User: What surface does this nanobody cover on its target, a HigA family addiction module antitoxin from Enterobacteriaceae?

Target: MTEVYTPPAHPGEALGYELFRRGLSQAEAARLLGISAGILGRIMRETAGIAPTVAHRLELAGVGKAAEWLAMQNAFDLWRASFLNYSDVQPFPPRDVPARDVDRSE

Starting nanobody: QVQLQESGGGLVQAGGSLRLSCAASGSTGSIRVMGWYRQAPGKEREFVAAITGRGKKKYADSVKGRFTISRDNAKNTVYLQMNSLKPEDTAVYYCAVLDLTEDSTIYWGQGTQVTVSS

Modelled complex:
């Protein structure tokens, strides 16, 4: 099995393609989506993520499905988060711990 | 501003091949998508193929499997390899780029004629 080692793409790349294939400028697309051109531009430049409200607006405009946009964003966010430090995390106990055992030292 | 220079069009028999090129120059640092549209006589301009900055390739259904888009990032040049050409592929082919400037706009080339004779 061949492993593909590619970080997940930010959804802004897919959004750029969708504007390109429809012949839409950023300003035209922002107007049709009812969002600011600045917000749309940040998403396309990959400096902001797609919020759920924007994902719904895209679907209502006929551009993909909101869940798919959010899945792309989630995959990207998870990948980015994997570079943070989590050494403070401890596993949950595998089963319930009886309450009356809390008083034991050593 | 982005300037586009197209080349490679011409006359070819059905079943033949052509390779189109489009070089982008000027302020090219914010080009996100490059690709091709075409316009046949009496018809609206239609999407053919696109390639993103990360190399993801997309095609119109009518050309999938016959056309291949590619990009040379060092030269800011996009190519369209057109194989198994059909008379219905006859059109003016336009290079296009989506540039992510403040206003983000699509820049168009002047077009190059492709004629496929039966």
């Amino acid at each position: 099995m061949t492993e593909v080692y590619t970080p997940p793409a930010h959804p802004g790349e897919a959004l750029g393609y969708e504007l390109f294939r429809r012949g839409l400028s950023q300003a035209e697309a922002a107007r049709l989506l009812g969002i600011s051109a600045g917000i749309l531009g940040r998403i396309m430049r990959e400096t902001a993520g797609i919020a759920p409200t924007v994902a719904h607006r895209l679907e209502l405009a006929g551009v993909g499905k909101a869940a798919e946009w959010l899945a792309m964003q989630n995959a990207f966010d998870l990948w980015r988060a994997s570079f943070l430090n989590y050494s403070d995390v401890q596993p949950f106990p595998p089963r319930d711990v009886p309450a009356r055992d809390v008083d034991r030292s050593e | 501003q982005v300037q586009l220079q197209e080349s490679g069009g011409g006359l070819v028999q059905a079943g033949g091949s052509l390779r189109l090129s489009c070089a982008a120059s000027g302020s090219t640092g914010s080009i996100r998508v490059m690709g091709w549209y075409r316009q046949a006589p009496g018809k609206e301009r239609e999407f053919v193929a696109a390639i993103t900055g990360r190399g993801k390739k997309k095609y119109a259904d009518s050309v999938k499997g016959r056309f291949t888009i590619s990009r040379d990032n060092a030269k800011n040049t996009v190519y369209l390899q057109m194989n198994s050409l059909k008379p219905e592929d006859t059109a003016v082919y336009y290079c296009a780029v989506l540039d992510l400037t403040e206003d983000s706009t699509i820049y168009w080339g002047q077009g190059t004629q492709v004629t496929v004779s039966s």

Model: It covers a mostly helical patch, spanning target E13 to A27 and M44 to E46, using its CDR loops and framework. Numbering is sequential along each chain. Every structure and outcome here is computed, not measured.

User: Is the binder mutation T105E a predicted gain, loss or neutral for binding?

Model: Neutral. Neither threonine nor glutamate at this CDR3 position contacts the target steadily, so the new charge apparently has no partner. The starting sequence remains the working design.

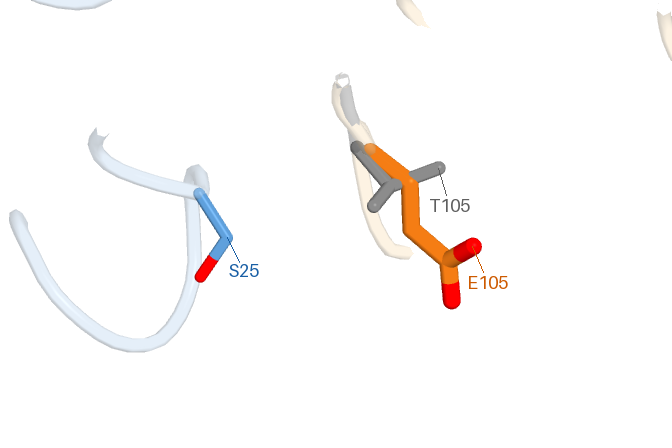
T105E near target S25, with the old side chain gray, the new one orange and target residues blue. The close-ups each come from a single predicted structure, whose polar contacts are dashed; the text goes by what most predictions agree on, which may be fewer bonds.

User: Would you expect R54K with T101L and D103N to be affinity-enhancing, affinity-reducing or affinity-neutral?

Model: Affinity-reducing, by prediction. R54 in CDR2 forms salt bridges with target E13 and E46, while in CDR3, T101 has no steady contact and D103 grazes target Q26. The mutant cannot be placed reliably, leaving the cause unclear.

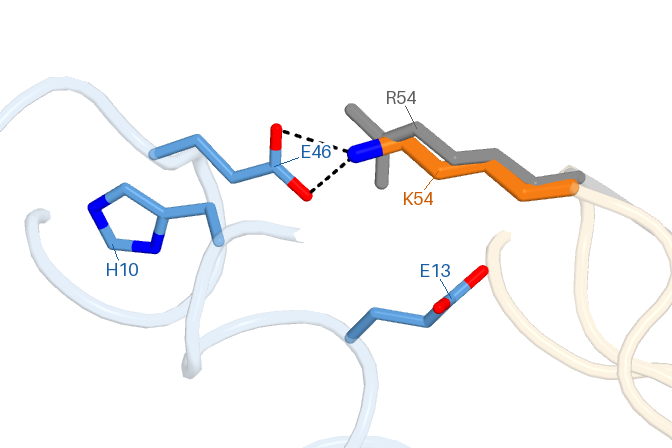
R54K with target H10, E13 and E46.

User: Does predicted binding go up, down or stay flat with T52Y, R54N and L100E?

Model: Sharply down. T52 in CDR2 hydrogen-bonds to target E13, and L100 in CDR3 rests against target M44 and R45. Tyrosine adds bulk, asparagine removes a charge and glutamate replaces a hydrophobic side chain. Any could matter, and the mutant's pose is uncertain.

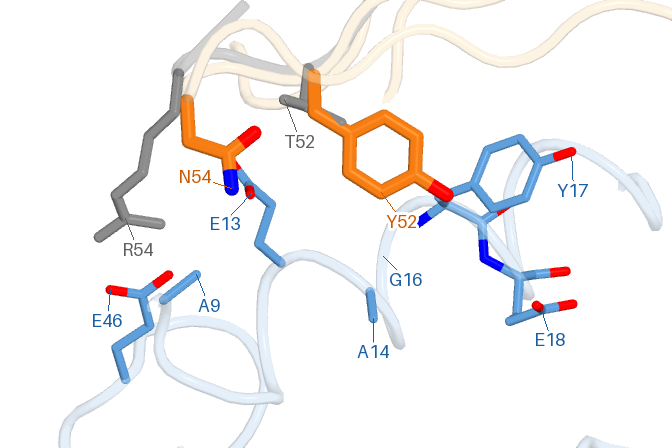
T52Y and R54N laid onto the earlier pose, near target E13, Y17 and E46.

User: How would you label T52V alone?

Model: A predicted gain. Valine gives up the hydrogen bond but packs against both E13 and Y17 of the target. A similarly sized nonpolar side chain seems to suit this spot, even though some neighbouring contacts go, including R54's bridge to target E46. T52V joins the working design.

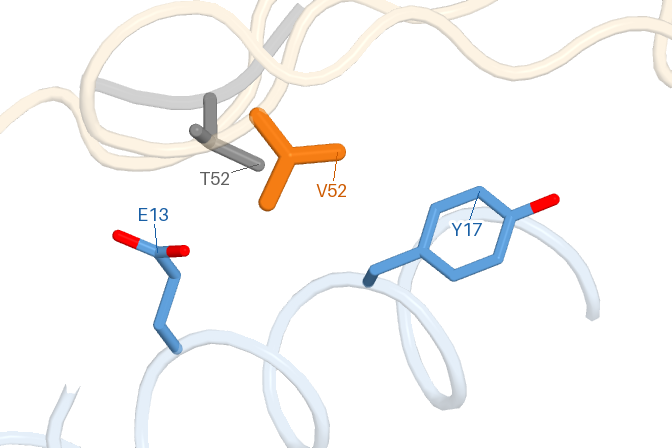
T52V with target E13 and Y17.

User: Which category fits V33T, L100F and S104K together?

Model: Strongly affinity-reducing, as modelled. V33 in CDR1 lies against target F20, L100 against target M44 and R45, and S104 in CDR3 hydrogen-bonds to target Q26. Added polarity or bulk could disturb these, but no dependable pose shows how.

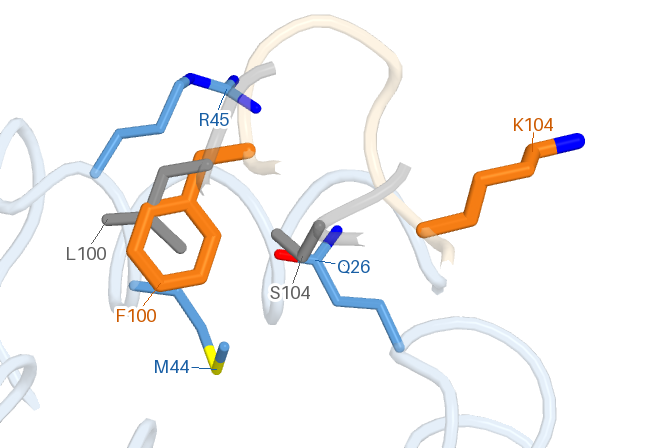
L100F and S104K with target Q26, M44 and R45.

User: Up, down or flat for A50D?

Model: Far down in the prediction, with no trustworthy pose. A50 in CDR2 nestles against target Y17 and F20. Aspartate would probably bury a charge against those rings, at the cost of shedding its water.

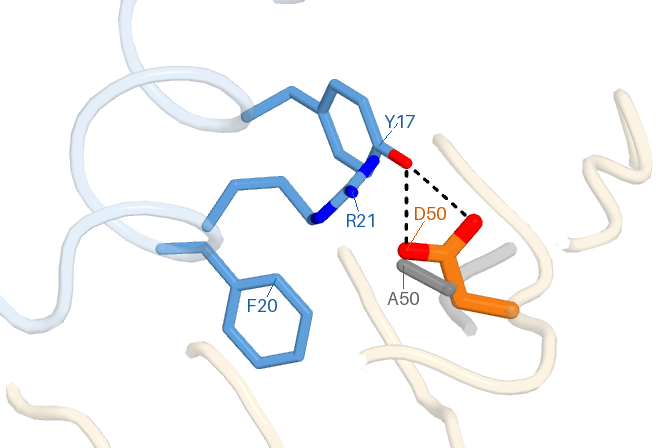
A50D with target Y17, F20 and R21.

User: Gain, loss or neutral for G53H, K58F and S104G?

Model: A computed gain. In CDR2, F58 replaces lysine against target Y17, plausibly a better ring-to-ring match, while H53 has no steady contact. G104 trades serine's contacts for a backbone-to-backbone hydrogen bond with target Q26. R54 regains target E46 and binder I106 reaches target L24, though V52 leaves target Y17. This mutant cannot apportion credit, and all three mutations enter the working design.

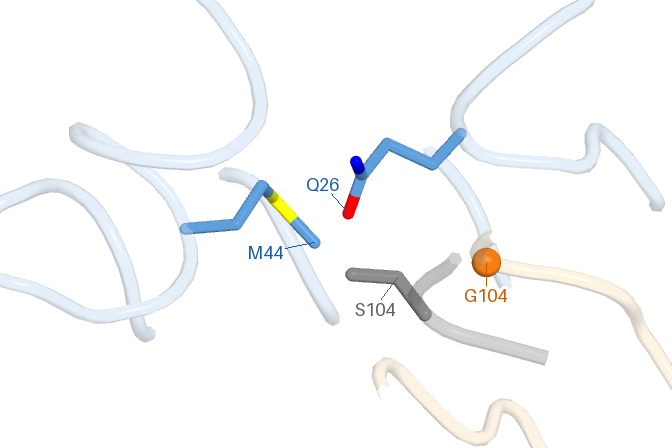
S104G with target Q26 and M44.

User: How would you categorise R54S?

Model: Affinity-neutral in the model. The salt bridges to target E13 and E46 give way to side-chain and backbone hydrogen bonds with E13, which may compensate. The working design keeps arginine.

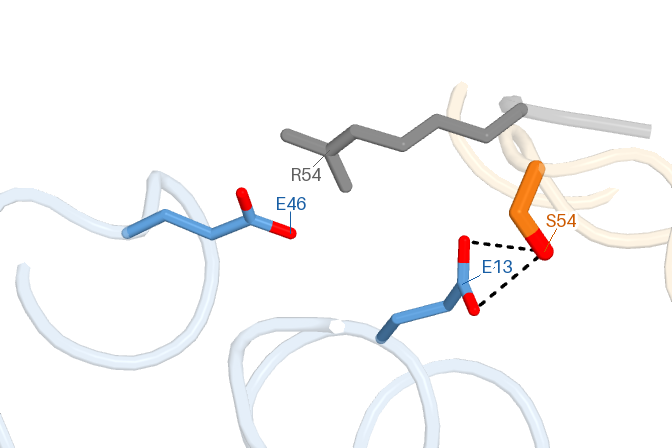
R54S with target E13 and E46.

User: Which way does binding move with R32E, M34K and L98I?

Model: Down, by prediction. In CDR1, E32 loses arginine's faint touch on target M44 to E46, and K34 grazes target F20 as methionine does. In CDR3, I98 shifts from target G16 to L19 and F20. Contacts form elsewhere, but R54 loses its bridge to target E13 and L100 leaves target R45. No single mutation can be blamed.

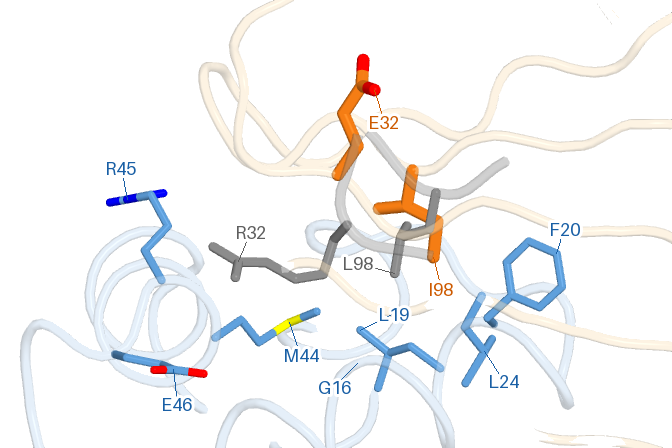
L98I and R32E with target G16, L19, F20 and M44 to E46.

User: What label goes on V52A, R54G and L100F?

Model: A large predicted loss. A52 still touches target E13, G54 swaps the salt bridges for a backbone hydrogen bond to it, and F100 holds target R45 but leaves M44. Binder A50 also loses target Y17. Thinner packing may be responsible, though the mutations cannot be separated.

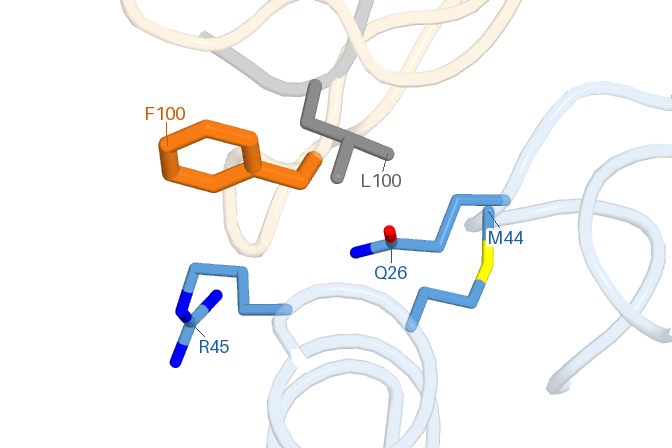
L100F with target Q26, M44 and R45.

User: And the category for R32S, K56R and F58Y?

Model: Predicted affinity-neutral. S32 makes no steady contact, R56 in CDR2 skims target E13 as lysine does, and Y58 keeps a ring against target Y17. L100 leaves target R45 while binder I31 and E102 reach it, perhaps an even trade. The working design stands.

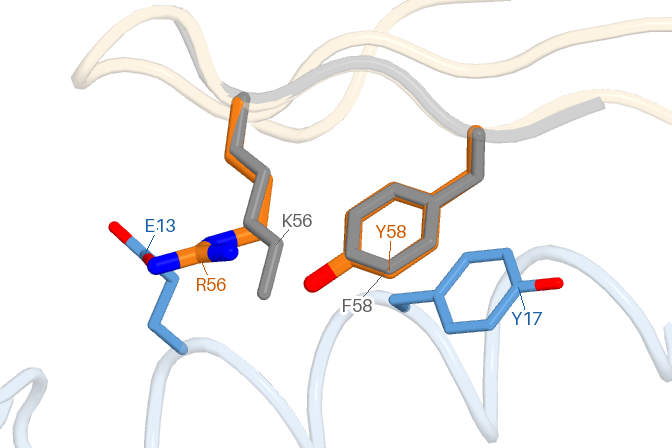
F58Y and K56R with target E13 and Y17.

User: Up, down or flat for the reversion H53G?

Model: Down, as computed, so H53 stays. Histidine has no steady target contact and glycine only brushes target E13, so direct contacts do not explain it. Flexible glycine may loosen CDR2: A50 loses target Y17 and R54 loses target E46, although V52 regains Y17.

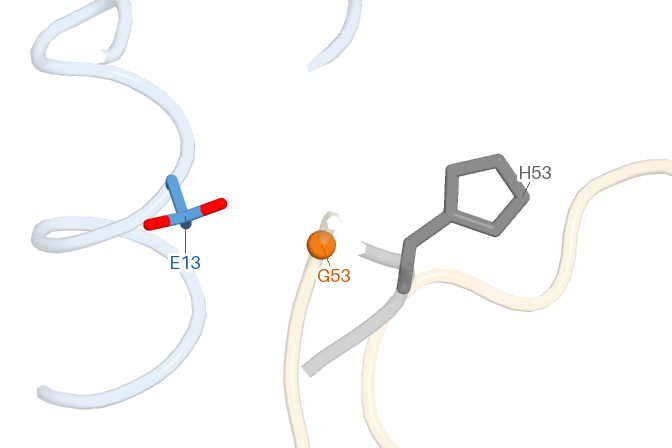
H53G with target E13.

User: Is R32I a gain, a loss or neutral?

Model: A predicted gain. Arginine only skims target M44, R45 and E46, whereas isoleucine packs against M44, and L100 adds a backbone hydrogen bond to target R45. Methionine seems to favor a hydrophobic neighbour, a role neither glutamate nor serine fills. R32I joins the working design.

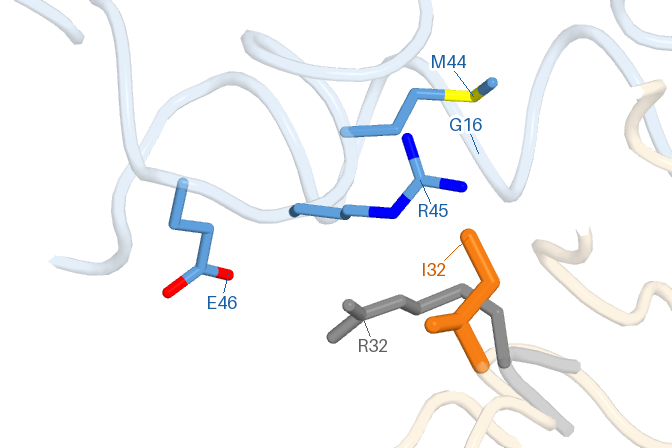
R32I with target G16, M44, R45 and E46.

User: Where does V33H fall?

Model: Affinity-reducing, in the prediction. Valine covers target G16 and F20, while histidine keeps only G16. I32 also leaves target M44, and R54 loses its bridge to target E13. The larger, more polar ring probably fits poorly here.

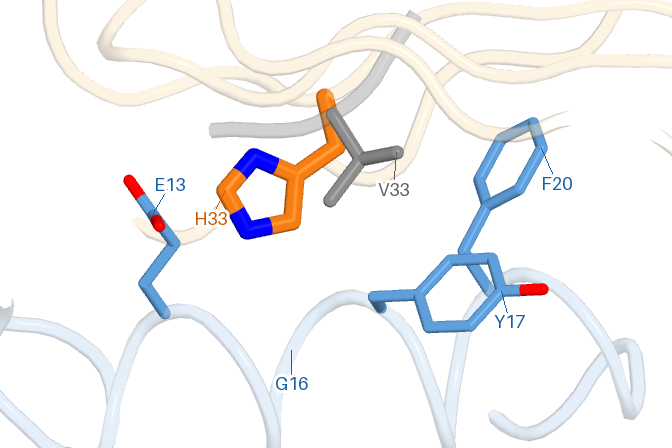
V33H with target E13, G16, Y17 and F20.

User: Which direction for G35I?

Model: Steeply down, as modelled, with no reliable pose. G35, at the end of CDR1, lies just within reach of target F20. Having no side chain, it probably leaves the ring room that isoleucine would occupy.

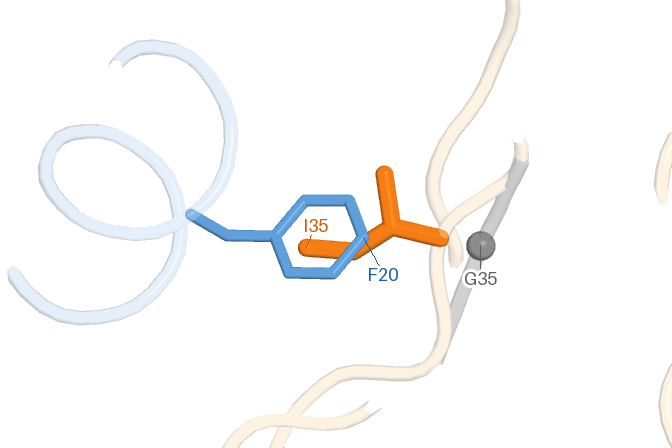
G35I laid onto the earlier pose, beside target F20.

User: How would you label G35R, A50T and G104I?

Model: A large predicted loss. All three enlarge small residues: G35 beside target F20, A50 against target Y17 and F20, and G104 at the backbone hydrogen bond with target Q26. Crowding is plausible, but the mutant's placement is too uncertain to say where.

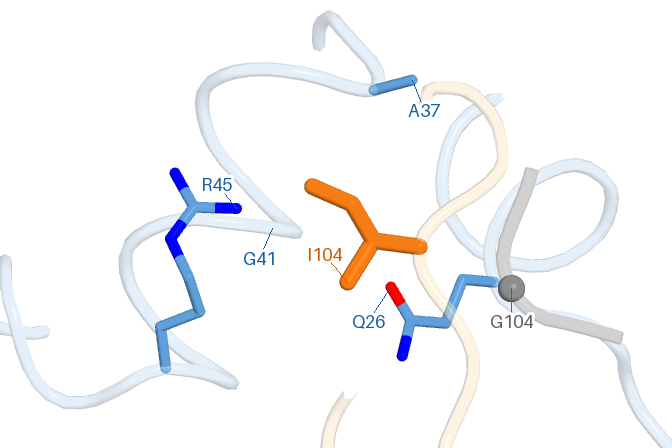
G104I with target Q26, A37, G41 and R45.

User: Which design comes out best, and what does this target want?

Model: The design carrying R32I, T52V, G53H, K58F and S104G is predicted to bind far better than the start, with a confidently modelled interface.

Final nanobody: QVQLQESGGGLVQAGGSLRLSCAASGSTGSIIVMGWYRQAPGKEREFVAAIVHRGKKFYADSVKGRFTISRDNAKNTVYLQMNSLKPEDTAVYYCAVLDLTEDGTIYWGQGTQVTVSS

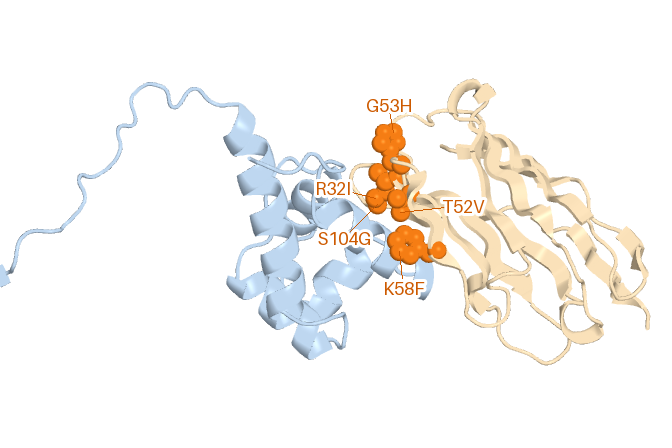
The final complex, with the target pale blue, the binder pale orange and side chains that differ from the start as orange spheres.

The predictions favor a snug, largely nonpolar cradle for target Y17 and F20, built from binder V33, Y37, F47, A50, A96 and an aromatic residue at 58. Framework Y37 also hydrogen-bonds to the target backbone, though it, F47 and A96 are never varied.

Around that centre, they favor hydrophobic I32 and L100 against target M44, valine at binder 52 against target E13, and histidine over glycine at 53. Binder 54 can meet target E13 with arginine or serine, and G104 pairs with the backbone of target Q26. Above all, the predictions argue against bulk at binder 35, a negative charge at 50 and a larger polar ring at 33, all next to target F20.